The binder covers a surface of a DUF2203 domain-containing protein from Pyrobaculum where strands, loops and parts of helices meet, and where charged side chains lie among aliphatic and aromatic ones. The binder is a nanobody (VHH) of 113 residues. Every structure and every change in binding described here is computed, not measured.

Target sequence: MRLFTLKEANEIIKELRPLLLPVVQTARRWDSLTPQEMEEMERQAEWLLKAAAEMGFIIRDFVNGIVDFPAVTKNGEFVYLCWKVDEPEVMFYHGPEGFRGRRRINPELFQ

Starting binder sequence: QVQLVESGGGLVQPGRSLRLSCAASGYNVSLSEMAWYRQAPGKQRELVASILLSGSKNYADSVKGRFTISRDNGKNTVYLQMNSLKPEDTAVYYCNVAGSDYWGQGTQVTVSS

Folding the sequences together gives this model.
């Protein structure tokens, strides 16, 4: 499993945001999409999932635009750096408890 | 508008099986990571299993090899197959859309001799 630094995650989201955001916007209208729109959105989402798997990060949710990057703290704790597509940068992390338990990044814990 | 309805719980003897269902409406289960949590009396709610968008599955150590999460996108439903149930599996089981405040009301599973 690839581990990311905060810097790497922040570099990736600059390129990821313009690709992910349109899919998220479409997915939020999922109940009003035509079959053609649904099929196109699913194709775009599948491409993004394959790209994420190749690069080693995880797209958790297309409706809320949640992305996790496997990482390790300076103390050796295994965590996920966590980003929502509407956030300007990677500002949070969480352990195995998931998104609901995410905490603000302390710069002393990462780099 | 989002509604998650869990079902399939009950009172069973140790060693038996149950299959929980989480039927979603107002939300598409294929677009999010979906999870099952459980909460025993006096304890914090804990993650039991999750199924990622890729189809990859994660399990708490206490249930690995006994529980299986699955998803049927055509029925907009998530399942938890619980085999070899133990008294320590007694809890209210909740379905959750990962990264959200959307939860079902829960279904009670009681494993007692």
């Amino acid at each position: 499993m690839r581990l990311f630094t905060l810097k790497e995650a922040n570099e990736i989201i600059k390129e990821l945001r313009p690709l992910l955001l349109p899919v998220v916007q479409t997915a939020r209208r999922w109940d009003s999409l035509t079959p053609q729109e649904m099929e196109e959105m699913e194709r775009q989402a599948e491409w993004l999932l394959k790209a994420a798997a190749e690069m080693g990060f995880i797209i958790r949710d297309f409706v809320n635009g949640i992305v996790d990057f496997p990482a390790v703290t300076k103390n050796g704790e295994f965590v996920y750096l966590c980003w929502k597509v509407d956030e300007p940068e990677v500002m949070f992390y969480h352990g195995p408890e998931g998104f609901r338990g995410r905490r603000r990044i302390n710069p002393e814990l990462f780099q | 508008q989002v509604q998650l309805v869990e079902s399939g719980g009950g009172l069973v003897q140790p060693g038996r099986s149950l299959r929980l269902s989480c039927a979603a409406s107002g939300y598409n289960v294929s677009l999010s990571e979906m999870a099952w949590y459980r909460q025993a009396p006096g304890k914090q709610r804990e993650l039991v299993a999750s199924i990622l968008l890729s189809g990859s599955k994660n399990y708490a150590d206490s249930v690995k090899g006994r529980f299986t999460i699955s998803r049927d996108n055509g029925k907009n439903t998530v399942y938890l197959q619980m085999n070899s149930l133990k008294p320590e599996d007694t809890a209210v089981y909740y379905c959750n859309v990962a990264g959200s405040d959307y939860w079902g009301q829960g279904t009670q599973v009681t494993v007692s001799s």

Residues are numbered sequentially along each chain, not by an antibody scheme. Each mutant is compared with the parent sequence, meaning the best design up to that point. The starting design cannot be placed reliably on the target.

Carrying p.Leu31Ile/p.Glu33Thr, the binder forms a predicted interaction with the target that is weaker than that of the parent sequence. These CDR1 mutations move a hydrophobic branch closer to the backbone and remove a negative charge. Neither sequence has a dependable binding geometry, so contacts cannot explain the difference, and the starting design is retained.

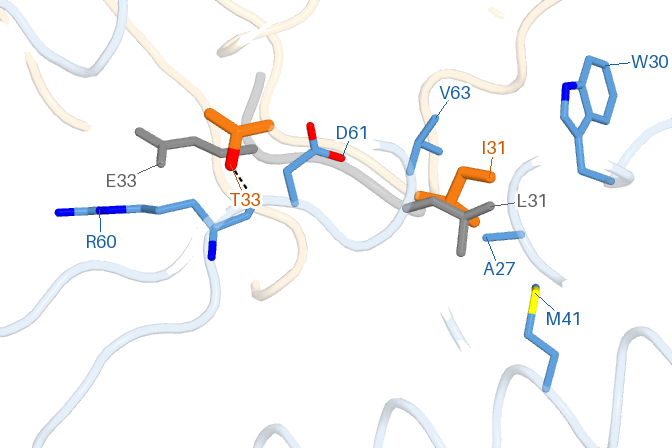
Binder mutations p.Leu31Ile/p.Glu33Thr near target Trp30, Met41 and Arg60, with old side chains in gray, new ones in orange and target residues in blue. Only one of the repeated predictions is pictured each time, with dashes for its possible hydrogen bonds; the text counts only contacts that most of the models share.

For p.Gly99Tyr, predicted binding improves. The binder now takes up a defined position, in which the new CDR3 tyrosine hydrogen-bonds to target Arg60 and Asp68 and lies against Arg60, Ile66, His94 and Phe99. A ring tipped with a hydroxyl appears to suit this partly nonpolar, partly charged patch, to which glycine offers no side chain. This mutant becomes the parent sequence.

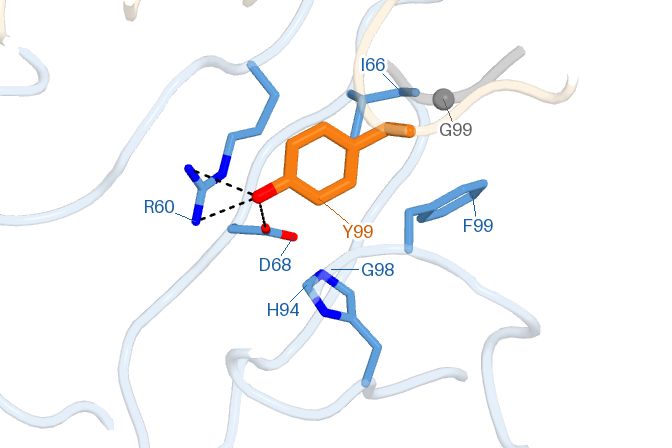
Binder mutation p.Gly99Tyr with target Arg60, Ile66, Asp68, His94 and Phe99.

The next mutant is p.Tyr27Glu/p.Ser100Thr, and the predicted verdict is a large loss. In the parent, CDR1 Tyr27 hydrogen-bonds to target Asp61 and rests on Val63, while CDR3 Ser100 only grazes target Phe99. The mutant has no reliable placement and is discarded. Repulsion between the new glutamate and target Asp61 is plausible, although the two mutations are not separated.

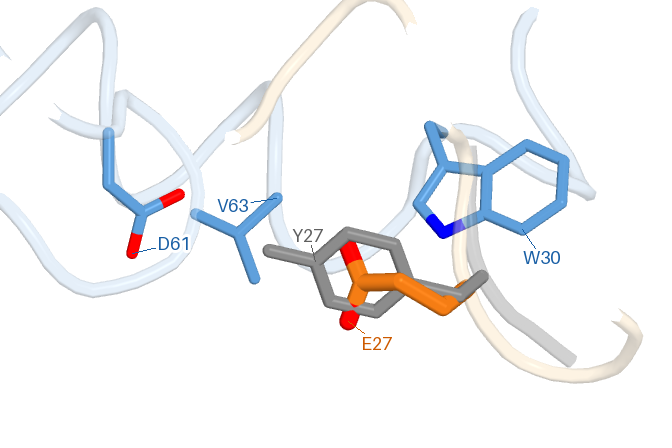
Binder mutation p.Tyr27Glu with target Trp30, Asp61 and Val63.

Judged against the parent sequence, the p.Tyr99Asp mutant has a looser predicted hold on the target. Without the tyrosine's ring and its hydrogen bonds to target Arg60 and Asp68, the complex is no longer well defined. Aspartate could in principle pair with that arginine, but it is probably too short to fill the patch and may be repelled by target Asp68. Tyrosine stays.

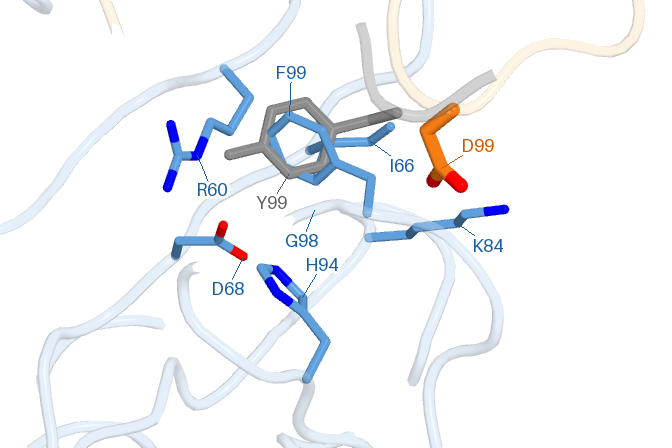
Binder mutation p.Tyr99Asp with target Arg60, Ile66, Asp68 and His94.

In this binder, p.Tyr27Gly/p.Leu52Glu boosts predicted binding. CDR2 Leu52 has no consistent partner, whereas Glu52 forms a salt bridge with target Arg60. Binder Gly27 gives up the tyrosine's contacts with target Asp61 and Val63 and only brushes Trp30. Binder Leu31 shifts from target Ala27 and Val63 to Met41, and binder Leu53 leaves target Ile59. The new charge pair may outweigh these losses, but neither mutation is tested alone. Both are carried forward.

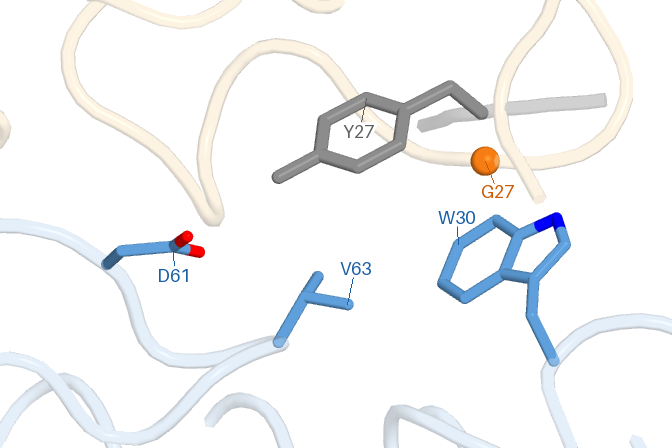
Binder mutation p.Tyr27Gly with target Trp30, Asp61 and Val63.

With p.Ser32Asp, the modelled hold of the binder on the target loosens sharply. CDR1 Ser32 hydrogen-bonds to target Asp61, and its replacement leaves the binder without a clear position. The likely cause is a carboxylate set directly beside another carboxylate. The mutation is dropped.

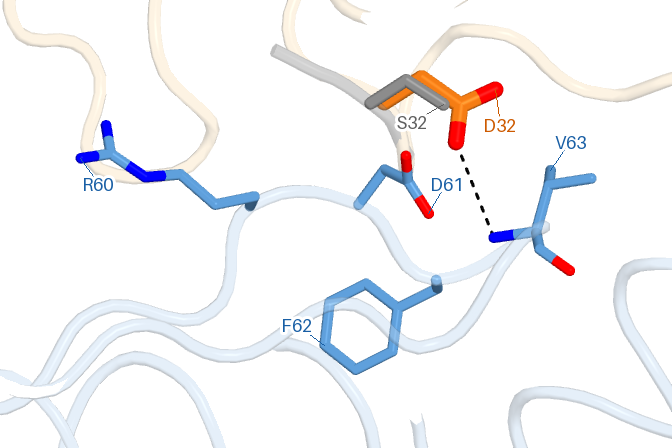
Binder mutation p.Ser32Asp with target Arg60, Asp61 and Phe62.

Carrying p.Glu33Tyr, the binder is predicted to interact far more weakly than the parent sequence does. CDR1 Glu33 engages target Arg60 through a backbone-to-backbone hydrogen bond, packing and a salt bridge, and tyrosine preserves only the backbone bond. Binder Leu31 also loses target Trp30. Contacts gained elsewhere, including binder Leu53 with target Ile59 and binder Ala98 with target Asp61, do not compensate. The charge pair thus appears important, and Glu33 is kept.

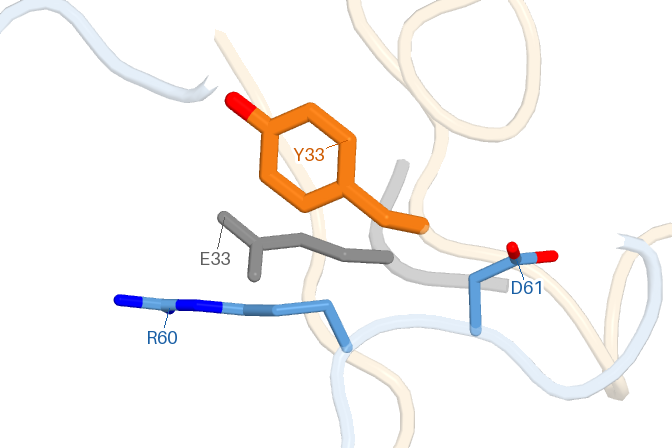
Binder mutation p.Glu33Tyr with target Arg60 and Asp61.

For p.Val97Asn, computed binding is essentially unaffected. CDR3 Val97 makes only glancing contact with target Asp61, and asparagine finds no lasting partner, consistent with a peripheral position. Contacts appear elsewhere, among them a hydrogen bond involving the backbone between binder Ser100 and target Arg100, but bring no net benefit. The parent sequence stands.

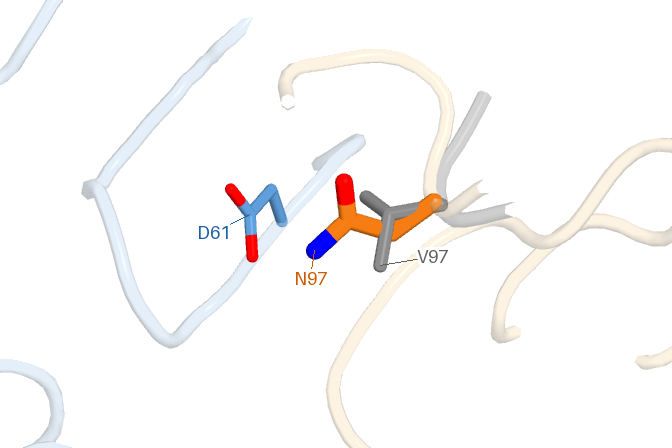
Binder mutation p.Val97Asn with target Asp61.

The next mutant is p.Leu31Glu/p.Glu33Gly, and the computed verdict is a large loss. Binder Leu31 sits among target Trp30, Met41 and Phe62, with a main-chain hydrogen bond to Phe62. The mutations put a charge at this nonpolar site and remove the Glu33 side chain that pairs with target Arg60. Either could explain why no dependable complex emerges, and neither is kept.

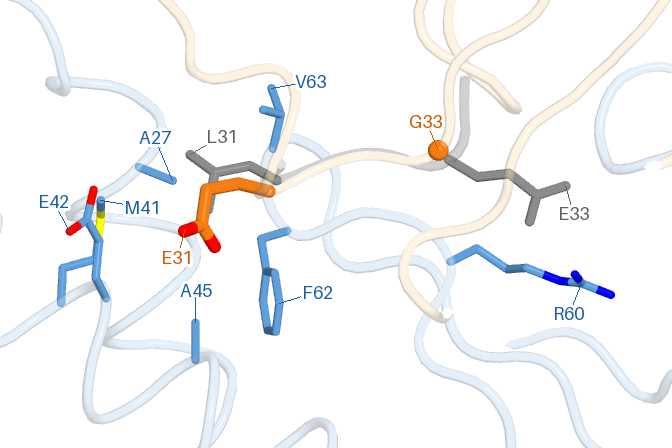
Binder mutations p.Leu31Glu/p.Glu33Gly with target Met41, Glu42, Arg60 and Phe62.

Judged against the parent sequence, p.Gly27Leu/p.Leu31Gly/p.Val97Met/p.Tyr99Phe gives a far looser predicted hold. Binder positions 27 and 97 have little contact beforehand. Glycine at 31, however, removes the side chain facing target Trp30, Met41 and Phe62, and phenylalanine at 99 takes the hydroxyl from a ring that here lies against target Gly98 and Phe99. The mutant cannot be positioned reliably and is set aside, with no single mutation identifiable as the cause.

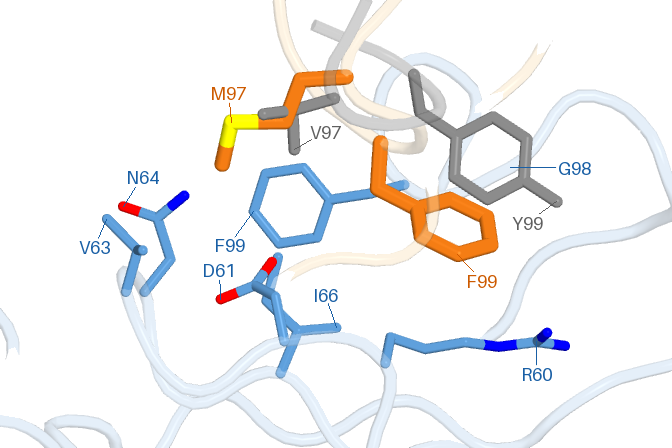
Binder mutations p.Val97Met/p.Tyr99Phe with target Arg60, Asp61, Gly98 and Phe99.

In this binder, p.Leu31Lys reduces predicted binding. Lysine retains the backbone bond and packing with target Phe62 and adds a salt bridge to Glu42, but loses Trp30 and Met41. Binder Leu53 and Tyr99 pick up target Ile59 and His94, respectively. Nonpolar contact at position 31 seems to be worth more than the new charge pair, and leucine stays.

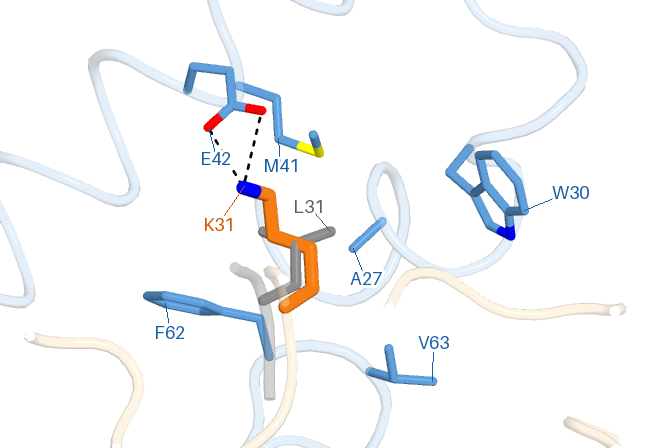
Binder mutation p.Leu31Lys with target Trp30, Met41, Glu42 and Phe62.

With p.Leu53Phe, the predicted hold on the target loosens greatly. CDR2 Leu53 fits against target Leu49, Arg60 and Phe62, whereas the phenylalanine mutant has no well-defined binding mode. Both side chains are hydrophobic, which suggests that the ring is too large or rigid for the space. The parent sequence is unchanged.

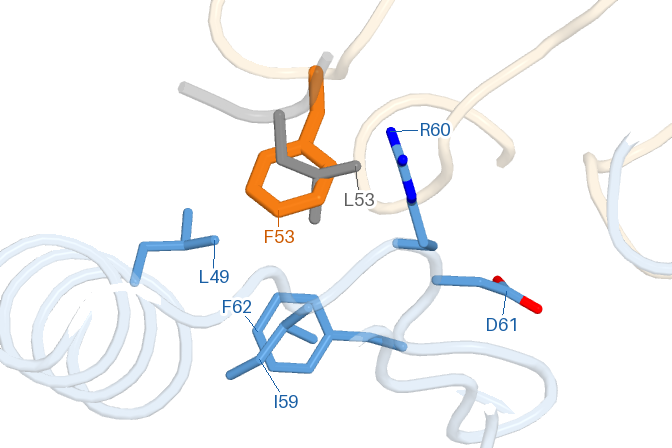
Binder mutation p.Leu53Phe with target Leu49, Arg60 and Phe62.

Carrying p.Asp101His, the binder forms a modelled interaction that roughly matches that of the parent sequence. This CDR3 residue exchanges a marginal contact with target Arg100 for an equally marginal one with target Phe99. Its charge appears to matter little, and the mutation is not adopted.

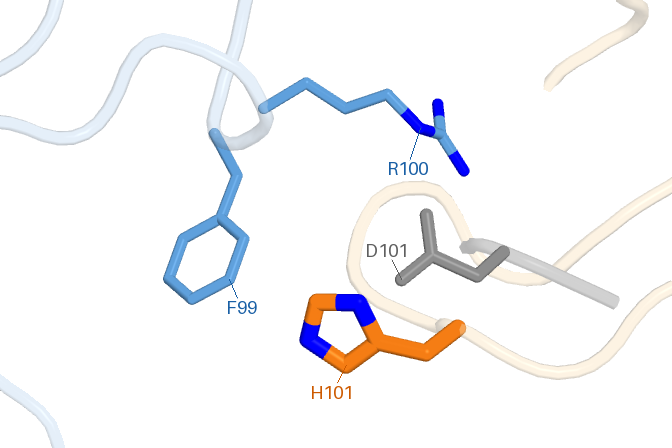
Binder mutation p.Asp101His with target Phe99 and Arg100.

For p.Gly26Arg/p.Asn28Ser/p.Ser32Lys/p.Leu53Met, predicted binding suffers badly. Binder position 26 remains at the fringe, Ser28 still meets target Trp30, and binder Met53 keeps the leucine's partners. Binder Lys32, by contrast, lies against target Asp61 and Val63 without the serine's hydrogen bond. Target Arg60 also loses its salt bridge to binder Glu52 and its packing with binder Glu33. The long lysine may disturb this network, though its effect is not isolated. All four mutations are dropped.

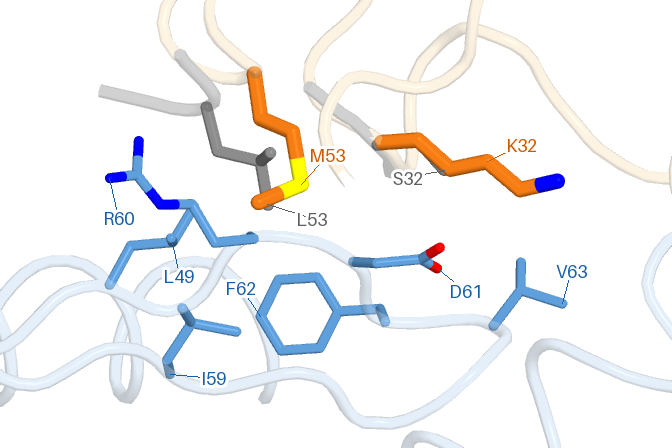
Binder mutations p.Ser32Lys/p.Leu53Met with target Leu49, Arg60, Asp61 and Val63.

The next mutant is p.Gly27Tyr/p.Ser32Gly/p.Leu53Val/p.Ser100Thr, and the predicted verdict is a gain. Restored binder Tyr27 again hydrogen-bonds to target Asp61 and rests on Val63, while binder Gly32 gives up the serine's bond to that aspartate. Binder Val53 keeps target Leu49 and Phe62 but not Arg60, and binder Thr100 only skims the surface. In addition, binder Leu31 regains target Ala27 and Val63, and binder Tyr99 regains target His94.

The returning tyrosine may more than replace the lost serine bond, but credit belongs to the set, which becomes the parent sequence. Threonine being tolerated here also points to Glu27 as the likelier cause of the earlier p.Tyr27Glu/p.Ser100Thr loss.

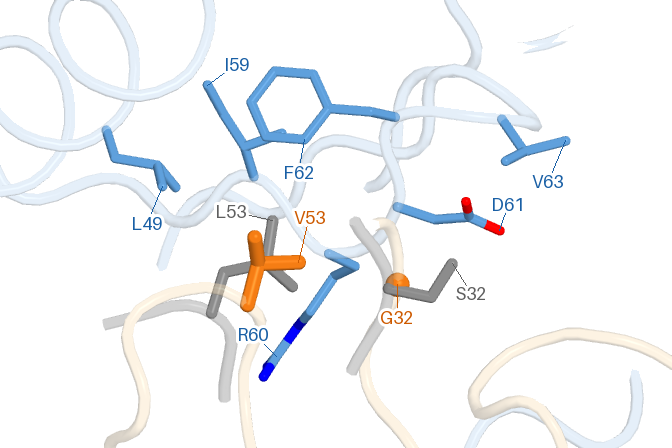
Binder mutations p.Ser32Gly/p.Leu53Val with target Leu49, Arg60, Asp61 and Phe62.

Judged against this parent sequence, p.Gly32Ala/p.Val53Leu/p.Ser54Thr/p.Tyr99Arg has a much looser computed hold. Binder Ala32 meets target Asp61, binder Leu53 adds target Ile59, and binder Thr54 has no stable partner. Binder Arg99 forms a salt bridge with target Asp68 and a hydrogen bond to the Glu97 backbone, but loses Ile66, Gly98 and Phe99 and brings a positive charge close to Arg60. That repulsion and the missing ring may account for the loss, even though binder framework residues Arg45 and Trp103 now reach target Phe99. The mutations are not separated, and none is kept.

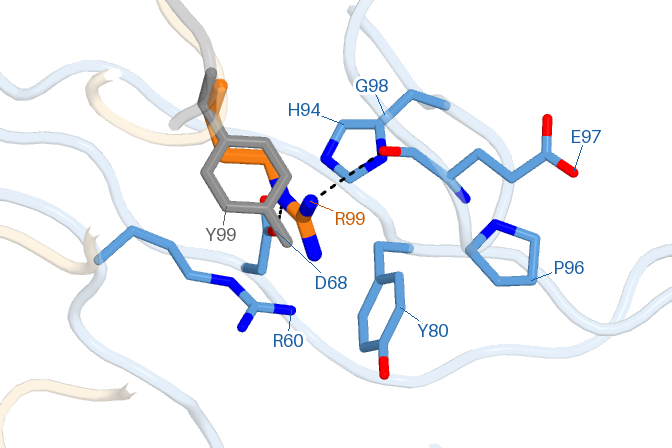
Binder mutation p.Tyr99Arg with target Arg60, Asp68, His94 and Glu97.

In this binder, p.Leu31Ile/p.Tyr99Met greatly reduces predicted binding. Binder Ile31 keeps the backbone bond to target Phe62 and contacts Trp30, Phe62 and Val63, but no longer reaches Ala27 or Met41. Binder Met99 touches target Ile66, His94 and Arg102, while losing the hydrogen bond to Arg60 and the packing with Arg60, Gly98 and Phe99. Hydrophobicity alone seems insufficient at one or both sites, and the parent sequence is retained.

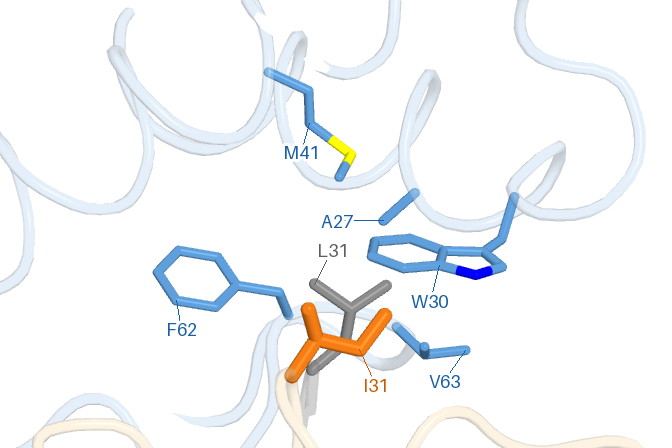
Binder mutation p.Leu31Ile with target Ala27, Trp30, Met41 and Phe62.

With p.Gly55Asp, the expected hold on the target is about unchanged. Neither residue at this CDR2 position makes persistent contact, so the added charge presumably faces solvent. The mutation is not carried forward.

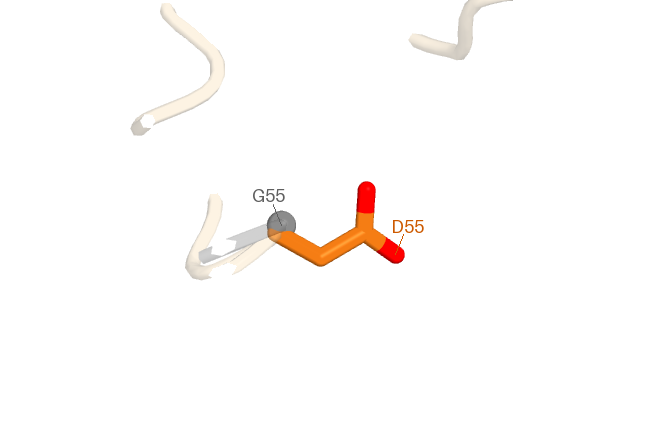
Binder mutation p.Gly55Asp, with no target residue near enough to be drawn.

Carrying p.Gly26Leu/p.Val53Ser/p.Tyr99Lys/p.Thr100Leu, the binder forms a predicted interaction far weaker than that of the parent sequence. Binder positions 26 and 100 touch the target only lightly in the parent. Serine at 53 removes a nonpolar partner for target Leu49 and Phe62, and lysine at 99 replaces the ring beside target Arg60 with a like charge. These explanations are tentative, since the mutations come together and the mutant has no trustworthy placement. It is discarded.

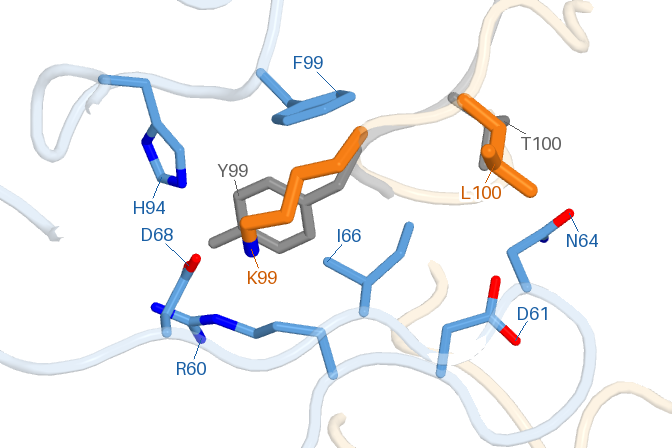
Binder mutations p.Tyr99Lys/p.Thr100Leu, laid onto the parent's pose, with target Arg60, Asp61, Ile66, His94 and Phe99.

The best design overall is therefore the p.Gly27Tyr/p.Ser32Gly/p.Leu53Val/p.Ser100Thr mutant, which differs from the start by p.Ser32Gly/p.Leu52Glu/p.Leu53Val/p.Gly99Tyr/p.Ser100Thr. Its predicted binding is far better than that of the starting design, and its interface is modelled with moderate confidence.

Final binder sequence: QVQLVESGGGLVQPGRSLRLSCAASGYNVSLGEMAWYRQAPGKQRELVASIEVSGSKNYADSVKGRFTISRDNGKNTVYLQMNSLKPEDTAVYYCNVAYTDYWGQGTQVTVSS

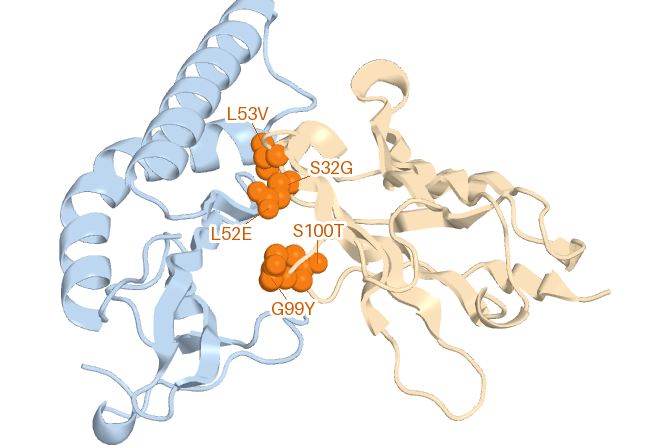
The whole final complex, with the target in pale blue, the binder in pale orange and side chains that differ from the start as orange spheres.

The predictions favor a binder that runs CDR1 along target Arg60 to Val63, with backbone hydrogen bonds from binder positions 31 and 33. Leucine is preferred at 31, facing target Ala27, Trp30, Met41 and Val63, and glutamate at 33, paired with target Arg60. Tyrosine at 99, the only gain traced to a single mutation, supplies both a ring for the patch around target Ile66, His94 and Phe99 and a hydrogen bond to Arg60. Support comes from binder Tyr27 at target Asp61 and Val63, binder Asn28 at target Trp30, and a modest aliphatic residue at 53 against target Leu49 and Phe62. Glutamate at 52 and glycine at 32 are favored only as parts of combinations.

The predictions disfavor acidic side chains at binder position 32 and probably 27, both beside target Asp61, as well as charged residues at 31 or 99, loss of the acid at 33 and a bulky ring at 53. The single substitutions tried at the peripheral binder positions 55, 97 and 101 make little difference to computed binding.